Engineer: The target is a putative restriction endonuclease domain-containing protein from Synechococcales.

Target sequence: MFDSSTGFRLPDGSVLSPDASLVSQQRWETLSTQERRSFVPLCPDLVVELASPSDEGPRGLTALRRKMAVYQANGARLGWLLLPDECAVEVWPASGEPQRLEQLEWLEAGSEFPGLRLELAEIWAG

Starting nanobody, numbered sequentially: QVQLQESGGGLVQAGGSLRLSCAASGNPHASENIGWYRQAPGKEREFVAAILLGIIKLYADSVKGRFTISRDNAKNTVYLQMNSLKPEDTAVYYCASLLNGYWGQGTQVTVSS

Here is the predicted structure of the unmutated complex.
């Protein structure tokens, strides 16, 4: 289930809202009506953050990377930090160091989300 | 309340093309977060393509390079251009609002060999 603007209460107690997220239908269906109406008490399987012009300074990017690290530490299986001004994406795996990829037209989600691809070219054009 | 209406389905020979439309109403931003899904008889509904935040485009690997999702903001409409169609693409195609879980009624696509 893809979603936008949903707030999540993560296992460590923090509350974050990614620009976009994916939660499996199975996990989504385990939530009560009350949990779905408030901050959702789980970490998304995939998180996406799109850097805005106001995020482009070092302090803004540092804050976004901290947010990505919080998702990773709380069980996100994959994270994409999209950096349009740099034509770059940071791929945050389930564990370990993020990988920076530049000038890609497409990005595969990998084994965690087989058969899912992100088109990047239009994002770079903007 | 968002409402979605699919159109553009039909019968086409393998190798042909169709363009599906998902017209959104009730919210002028509804077309910014739309997914396309499909369900063949006896199969589970599967993801096809999505647009998020109006600009982030995602595709199932099985349709990458053949299908293109696009958006006309002025018409609050999302399109799915389907090229090089195969019999395996035969299904009912649904669009869905990814913000609030509303689904359209579906449009049938049938690809004959």
């Amino acid at each position: 289930m893809f979603d936008s603007s949903t707030g999540f209460r993560l296992p460590d107690g923090s509350v974050l809202s990614p620009d976009a997220s994916l939660v499996s239908q199975q996990r989504w269906e385990t939530l009560s009506t009350q949990e779905r109406r408030s901050f959702v008490p789980l970490c998304p399987d995939l998180v996406v953050e799109l850097a805005s012009p106001s995020d482009e300074g070092p302090r803004g990017l540092t804050a976004l990377r901290r947010k990505m690290a919080v998702y990773q530490a709380n069980g996100a299986r994959l994270g994409w930090l999209l950096l349009p001004d740099e034509c770059a994406v940071e791929v945050w795996p389930a564990s370990g160091e993020p990988q920076r990829l530049e000038q890609l037209e497409w990005l595969e989600a990998g084994s965690e989300f087989p058969g899912l691809r992100l088109e990047l070219a239009e994002i770079w054009a903007g | 309340q968002v409402q979605l209406q699919e159109s553009g389905g039909g019968l086409v020979q393998a190798g042909g093309s169709l363009r599906l439309s998902c017209a959104a109403s009730g919210n002028p931003h509804a077309s910014e977060n739309i997914g396309w899904y499909r369900q063949a008889p006896g199969k589970e509904r599967e993801f096809v393509a999505a647009i998020l935040l109006g600009i982030i485009k995602l595709y199932a690997d099985s349709v990458k390079g053949r299908f293109t999702i696009s958006r006309d903001n002025a018409k609050n409409t999302v399109y799915l251009q389907m090229n090089s169609l195969k019999p395996e693409d035969t299904a009912v195609y649904y669009c869905a609002s990814l913000l609030n879980g509303y689904w359209g009624q579906g449009t049938q696509v049938t690809v004959s060999s």

Analyst: All structures and binding effects here are computational predictions, not measurements.

Engineer: Rank K57H, L58A and Y59F, together in CDR2, against the starting design: which binds more strongly?

Analyst: The starting design is predicted to bind more strongly and remains the running best. Its Lys57 forms a salt bridge with target Glu122, Leu58 packs against target Phe2, Trp80, Leu116 and Leu118, and Tyr59 meets target Trp106. The variant has no reliable pose. Losing charge and hydrophobic bulk could hurt, but the substitutions cannot be separated.

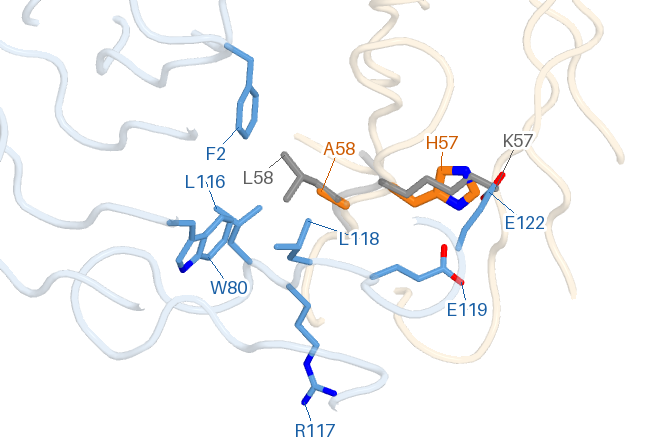
K57H and L58A overlaid on the earlier pose near target Trp80 and Glu122, with old side chains gray, new ones orange and target residues blue. Here and below, any dashes link polar atoms that lie close in one sampled model; a bond that most other predictions lack is treated as absent in the text.

Engineer: Does L52F alone, also in CDR2, improve affinity?

Analyst: No, predicted affinity drops. Binder Leu52 rests against target Phe2, whereas the phenylalanine design cannot be placed confidently. The ring may be awkward to accommodate here.

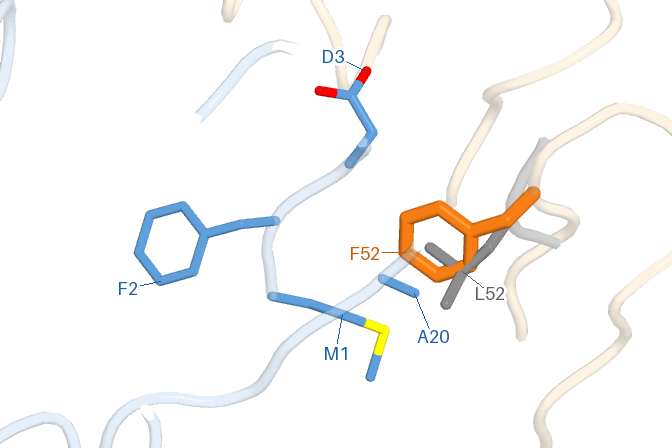
L52F beside target Met1, Phe2, Asp3 and Ala20.

Engineer: Give a verdict on L53W with L58I in CDR2: tighter, looser or the same?

Analyst: Looser, by prediction. Binder Leu53 touches target Asp19, and binder Leu58 occupies the hydrophobic patch around target Trp80. Either tryptophan's bulk or isoleucine's branching might disturb the fit, but no dependable pose emerges to show which.

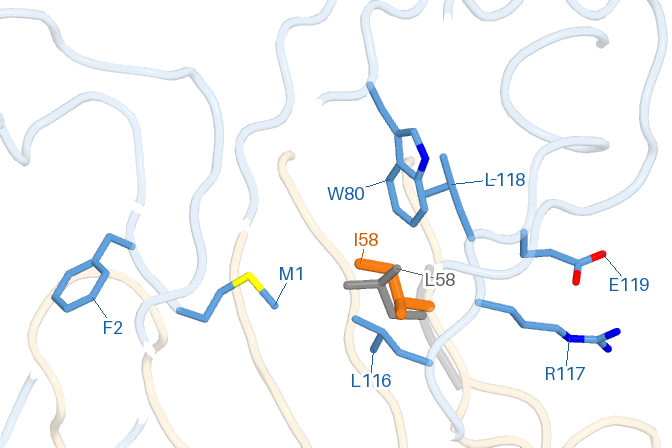
L58I near target Phe2, Trp80, Leu116 and Leu118.

Engineer: How does L52P rank against the running best?

Analyst: They look equivalent in the predictions, so leucine stays. Binder Pro52 packs against target Ala20 instead of Phe2. Binder Asp61 gains packing with target Arg117, while binder Leu58 loses target Leu116, perhaps an even trade.

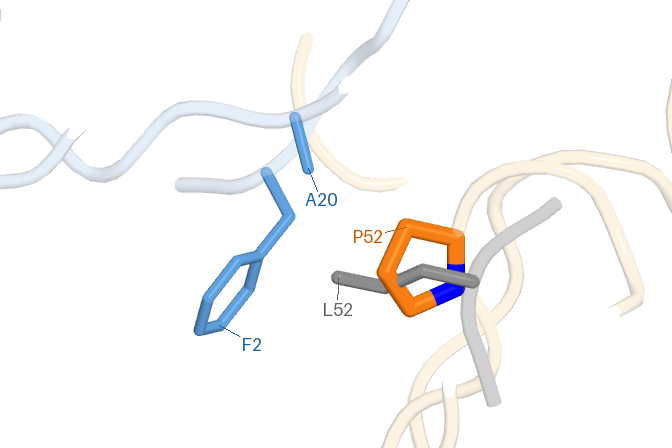
L52P with target Phe2 and Ala20.

Engineer: Does pairing L53A with Y59F in CDR2 improve affinity?

Analyst: Yes, predicted affinity improves greatly, making this the running best. Binder Ala53 only grazes target Ser4 and Asp19, withdrawing a greasy side chain from an acidic neighbor. Binder Phe59 keeps tyrosine's packing on target Trp106 and backbone hydrogen bond with Arg117, and adds packing on Glu119. Shedding the hydroxyl may let the ring settle better, though either substitution could supply the gain.

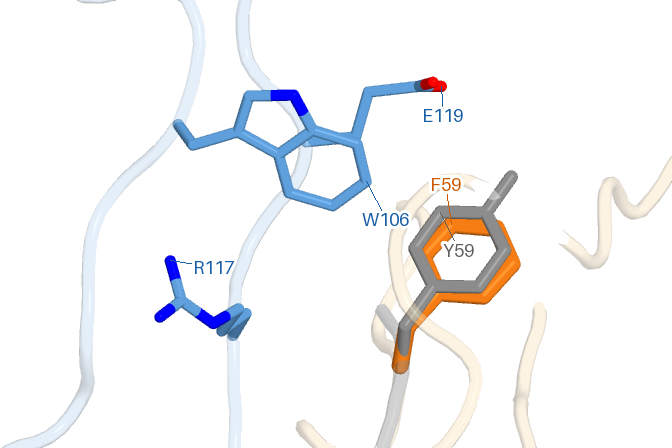
Y59F among target Trp106, Arg117 and Glu119.

Engineer: What is the verdict on L52A in that design?

Analyst: Looser in the model, so it is dropped. Binder Leu52 now packs against target Ala20, while alanine hardly reaches Ala20 or Ser4. A methyl group is probably too small to maintain packing that leucine and proline can both provide.

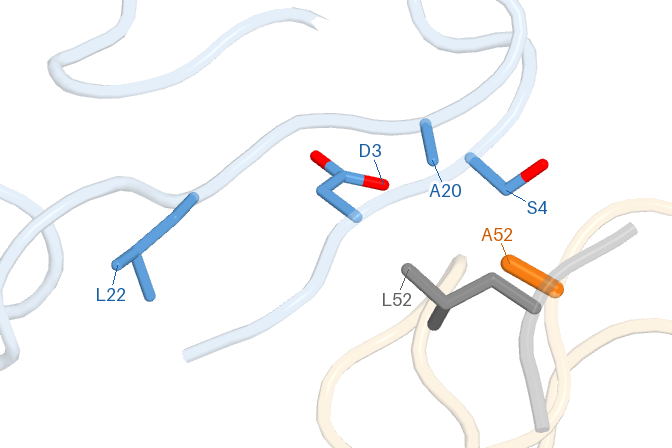
L52A near target Asp3, Ser4, Ala20 and Leu22.

Engineer: Rank N33S in CDR1, L58F and F59I in CDR2, and L99A in CDR3, all together, against the running best.

Analyst: Predicted binding is about equal, so none is kept. Binder Ser33 hydrogen-bonds to target Asp3, where asparagine merely brushed Ser4. Binder Phe58 retains leucine's partners and adds target Met1. Binder Ile59 keeps the backbone bond but loses target Trp106, and binder Ala99 exchanges packing on target Asp3 for a backbone hydrogen bond to Ser5. Gains may be masking losses.

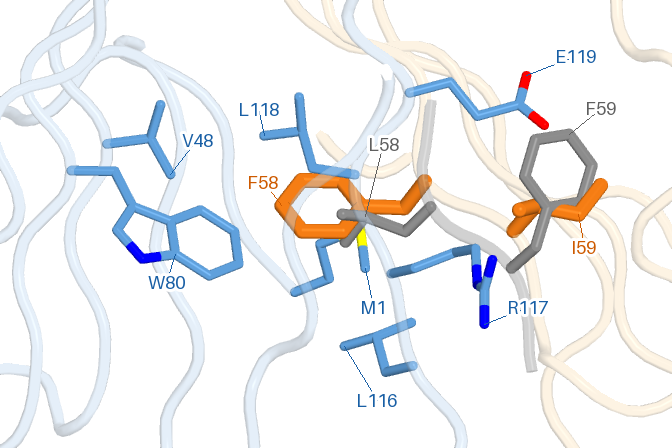
L58F and F59I with target Met1, Trp80, Arg117 and Glu119.

Engineer: Does affinity improve with H29S in CDR1, L52F in CDR2, and L99R and Y102H in CDR3?

Analyst: Yes, it is predicted to improve, and all four enter the running best. Binder Phe52 keeps target Ala20 and adds Asp3, while binder Arg99 packs on target Ser5 instead of Asp3. Arginine may suit that polar stretch better than leucine. Binder positions 29 and 102 make no steady contact before or after. Since L52F alone fared worse earlier, it may simply be a passenger.

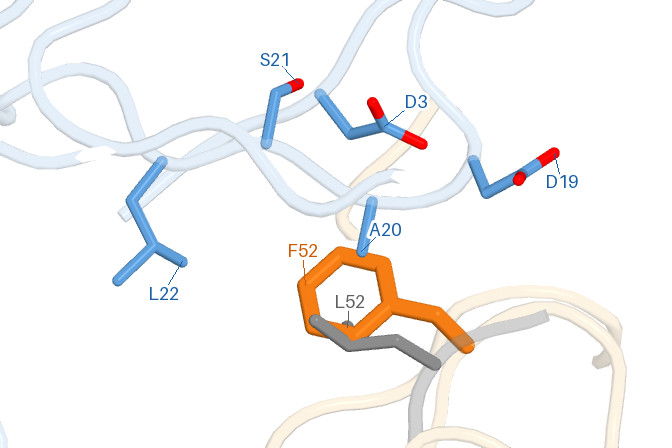
L52F beside target Asp3, Asp19, Ala20 and Leu22.

Engineer: And the verdict on E32D, N33D and G35A in CDR1?

Analyst: Tighter by prediction, giving a new running best. None of the new residues steadily touches the target, and binder position 33 loses a hydrogen bond to target Asp3. Elsewhere, binder Leu98 releases target Met1, while framework Tyr37 and Arg45 pack against it and Tyr37 hydrogen-bonds to the backbone of target Phe2. The benefit may be indirect, through a reseating of the target's N-terminus.

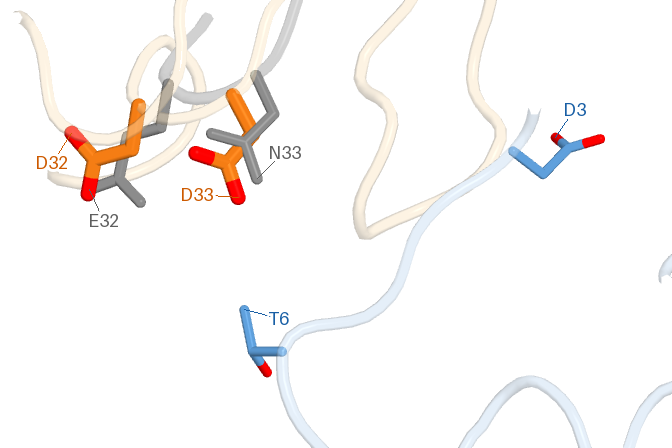
N33D and E32D near target Asp3 and Thr6.

Engineer: Which binds more strongly, I56L in CDR2 or the running best?

Analyst: The running best, by a wide predicted margin. Binder Ile56 packs against target Asp19, Ala20 and Val48, whereas leucine only skims these and nearby hydrophobic residues. Framework packing on target Met1 also disappears. The side chains are isomers, so shape probably matters, with isoleucine's branch near the backbone fitting better.

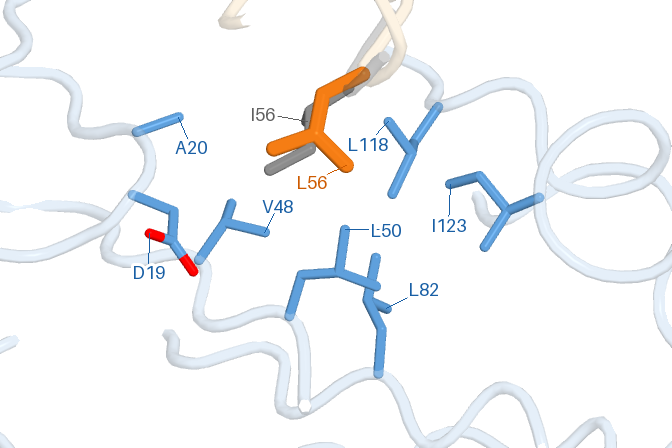
I56L among target Asp19, Ala20, Val48 and Leu82.

Engineer: Does F59L in CDR2 improve affinity?

Analyst: No, computed affinity drops sharply. Leucine preserves the backbone bond with target Arg117 and packing on Glu119, but loses Trp106. Some framework contacts with the target's N-terminus go too. Aromatic packing against the tryptophan seems valuable; the earlier Ile59 design held level without it, but had other substitutions that might compensate.

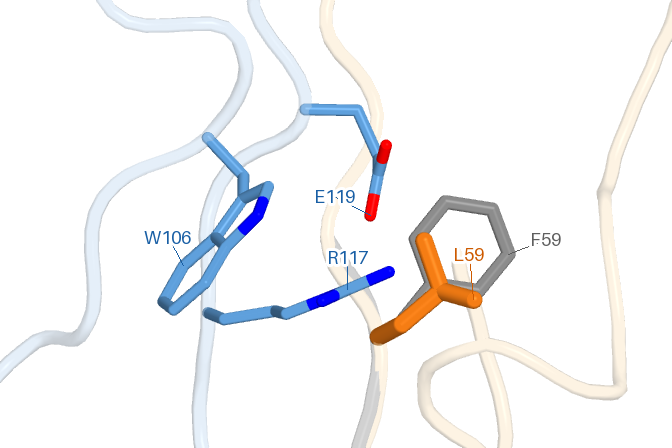
F59L with target Trp106, Arg117 and Glu119.

Engineer: Tighter, looser or the same for K57Y with F59M in CDR2?

Analyst: Much looser in the predictions, with no trustworthy pose. Tyrosine cannot reproduce binder Lys57's salt bridge to target Glu122, and methionine lacks the ring that meets target Trp106. Either loss could be responsible.

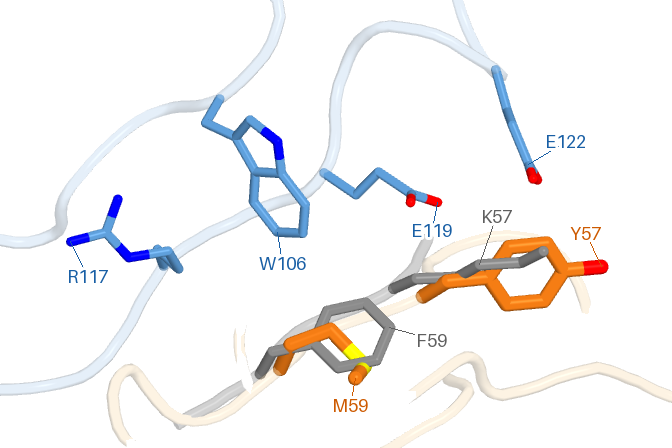
K57Y and F59M overlaid on the earlier pose beside target Trp106 and Glu122.

Engineer: Rank F52L, restoring the original CDR2 residue, against the running best.

Analyst: The variant is predicted to bind more strongly and becomes the running best. Both side chains pack against target Ala20 and Leu22, so direct contacts do not explain the gain. Nearby, binder Asp33 gains a hydrogen bond to target Ser4, and binder Leu58 trades target Leu22 for Trp80, though binder Ile56 loses target Asp19 and Ala20. Leucine may leave its neighbors more room, consistent with the earlier result for L52F alone.

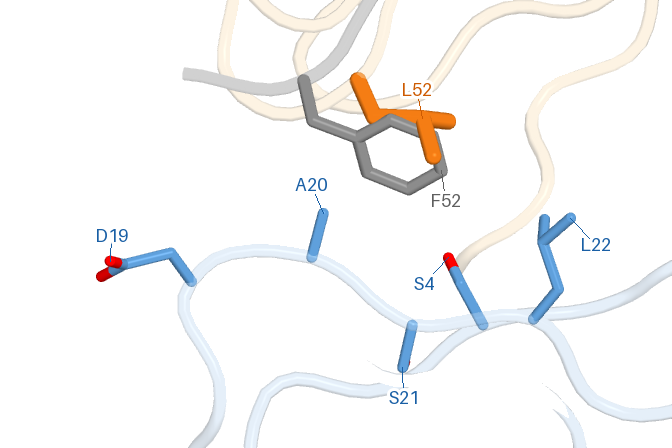
F52L near target Ser4, Ala20 and Leu22.

Engineer: Do L58R and F59I in CDR2, with L98E and R99L in CDR3, improve affinity?

Analyst: No, predicted affinity falls steeply, and the pose is uncertain. Binder position 58 brings a charge to where leucine met target Trp80 and Leu118, and position 59 loses its ring. Binder Glu98 could be repelled by target Asp3, which leucine packed against, while Leu99 replaces an arginine lying along target Ser4 and Thr6. Any of these might contribute.

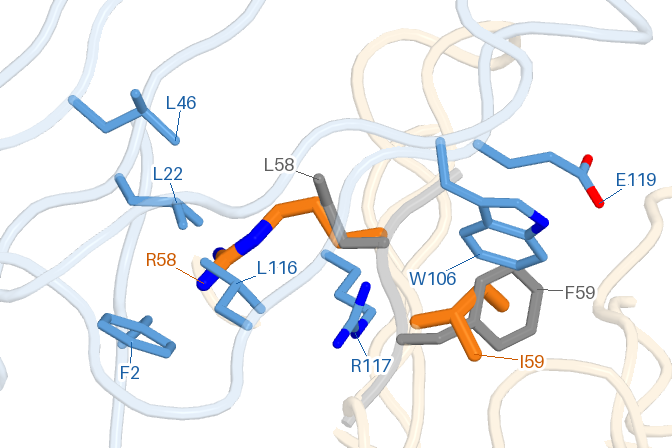
L58R and F59I overlaid on the earlier pose near target Leu22, Trp106 and Leu116.

Engineer: What is the verdict on restoring three starting residues with S29H, F59Y and H102Y?

Analyst: Much looser, as modelled. Binder Tyr59 keeps phenylalanine's contacts, positions 29 and 102 still make no steady contact, and binder Leu98 shifts from target Asp3 to Phe2. That hardly explains so large a drop. An unfavorable hydroxyl at 59 would fit the earlier gain involving Y59F, but neither comparison isolates it.

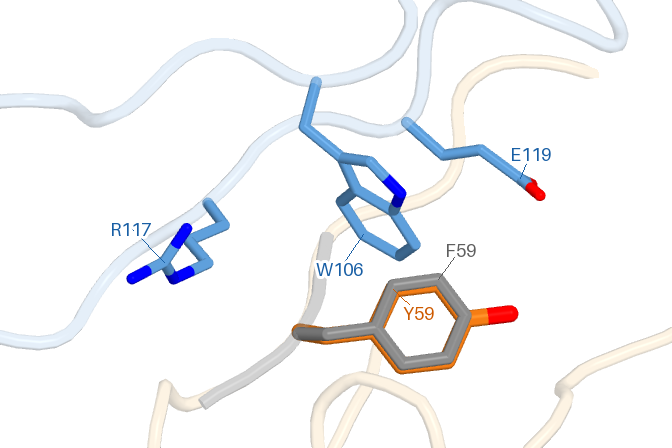
F59Y beside target Trp106, Arg117 and Glu119.

Engineer: How does D33N in CDR1 with L58Y in CDR2 rank against the running best?

Analyst: The running best is predicted to bind far more strongly, and the variant's placement is unresolved. Binder Asp33 hydrogen-bonds to target Ser4, and binder Leu58 packs against target Trp80 and Leu118. Asparagine and phenylalanine were tolerated at these respective positions in earlier designs, so tyrosine's hydroxyl in a hydrophobic patch is a plausible but unproven cause.

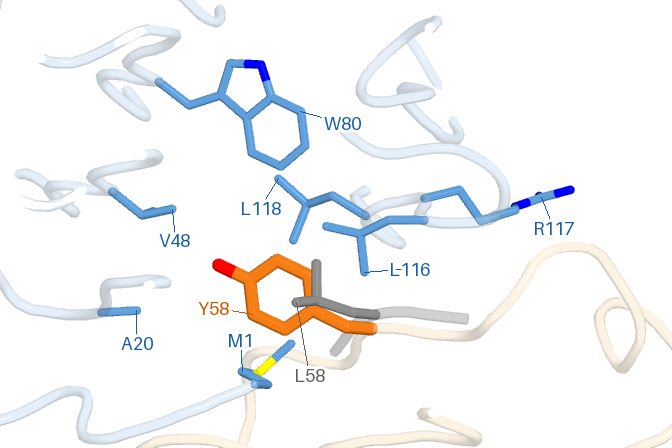
L58Y near target Val48, Trp80, Leu116 and Leu118.

Engineer: Does I56Y with F59M in CDR2 improve affinity?

Analyst: No, predicted affinity is far lower, without a credible pose. Tyrosine may crowd the spot where binder Ile56 meets target Val48, while methionine again removes the ring beside target Trp106. Neither is kept.

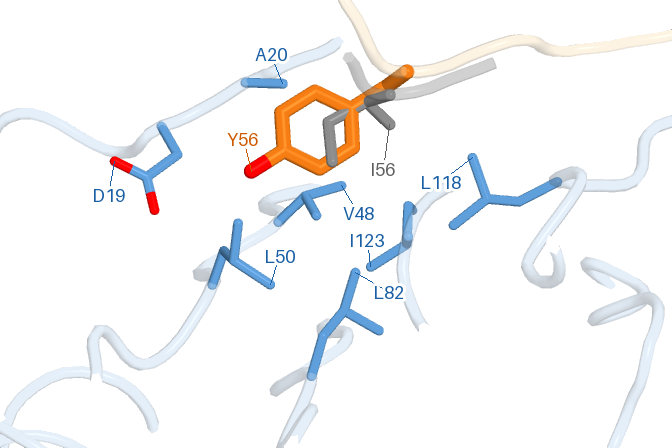
I56Y among target Ala20, Val48, Leu50 and Leu82.

Engineer: Which design is best overall?

Analyst: The one produced by F52L, which carries H29S, E32D, N33D, G35A, L53A, Y59F, L99R and Y102H relative to the start. It is predicted to bind far more strongly than the starting design, with a confidently modelled interface.

Final sequence: QVQLQESGGGLVQAGGSLRLSCAASGNPSASDDIAWYRQAPGKEREFVAAILAGIIKLFADSVKGRFTISRDNAKNTVYLQMNSLKPEDTAVYYCASLRNGHWGQGTQVTVSS

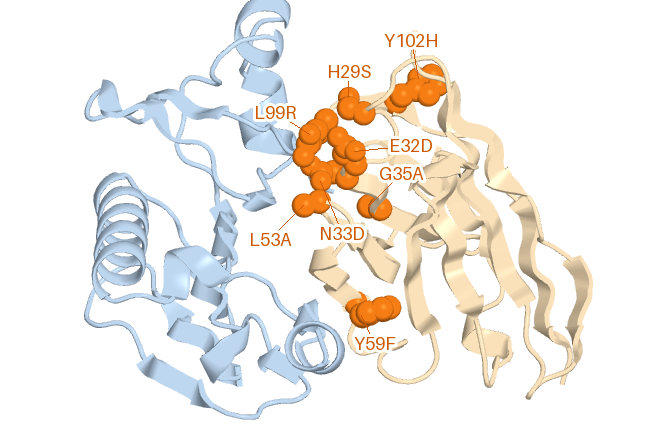
The final complex, with the target pale blue, the binder pale orange and side chains that differ from the start as orange spheres.

Engineer: What does this target want from a binder?

Analyst: The predictions favor a CDR2 whose backbone pairs with the target strand at Arg117 and Glu119, through binder positions 59 and 57. Single substitutions support phenylalanine over leucine at 59 against target Trp106, isoleucine at 56 against target Val48, and a medium-sized nonpolar residue such as leucine at 52 against target Ala20 and Leu22.

With less direct evidence, they favor a small residue at binder position 53, a hydrophobe at 58 against target Trp80 and Leu118, and salt bridges from binder Lys57 and Asp61 to target Glu122 and Arg117, respectively. Binder Asp33, Tyr37, Arg45, Phe47, Leu98 and Arg99 hold the target's N-terminal stretch through packing and hydrogen bonds.

They disfavor alanine or phenylalanine at binder position 52 and leucine at 56 or 59. Charged or hydroxyl-bearing residues at 58, tyrosine at 56 and replacements for Lys57 also look risky, though those appear only alongside other substitutions.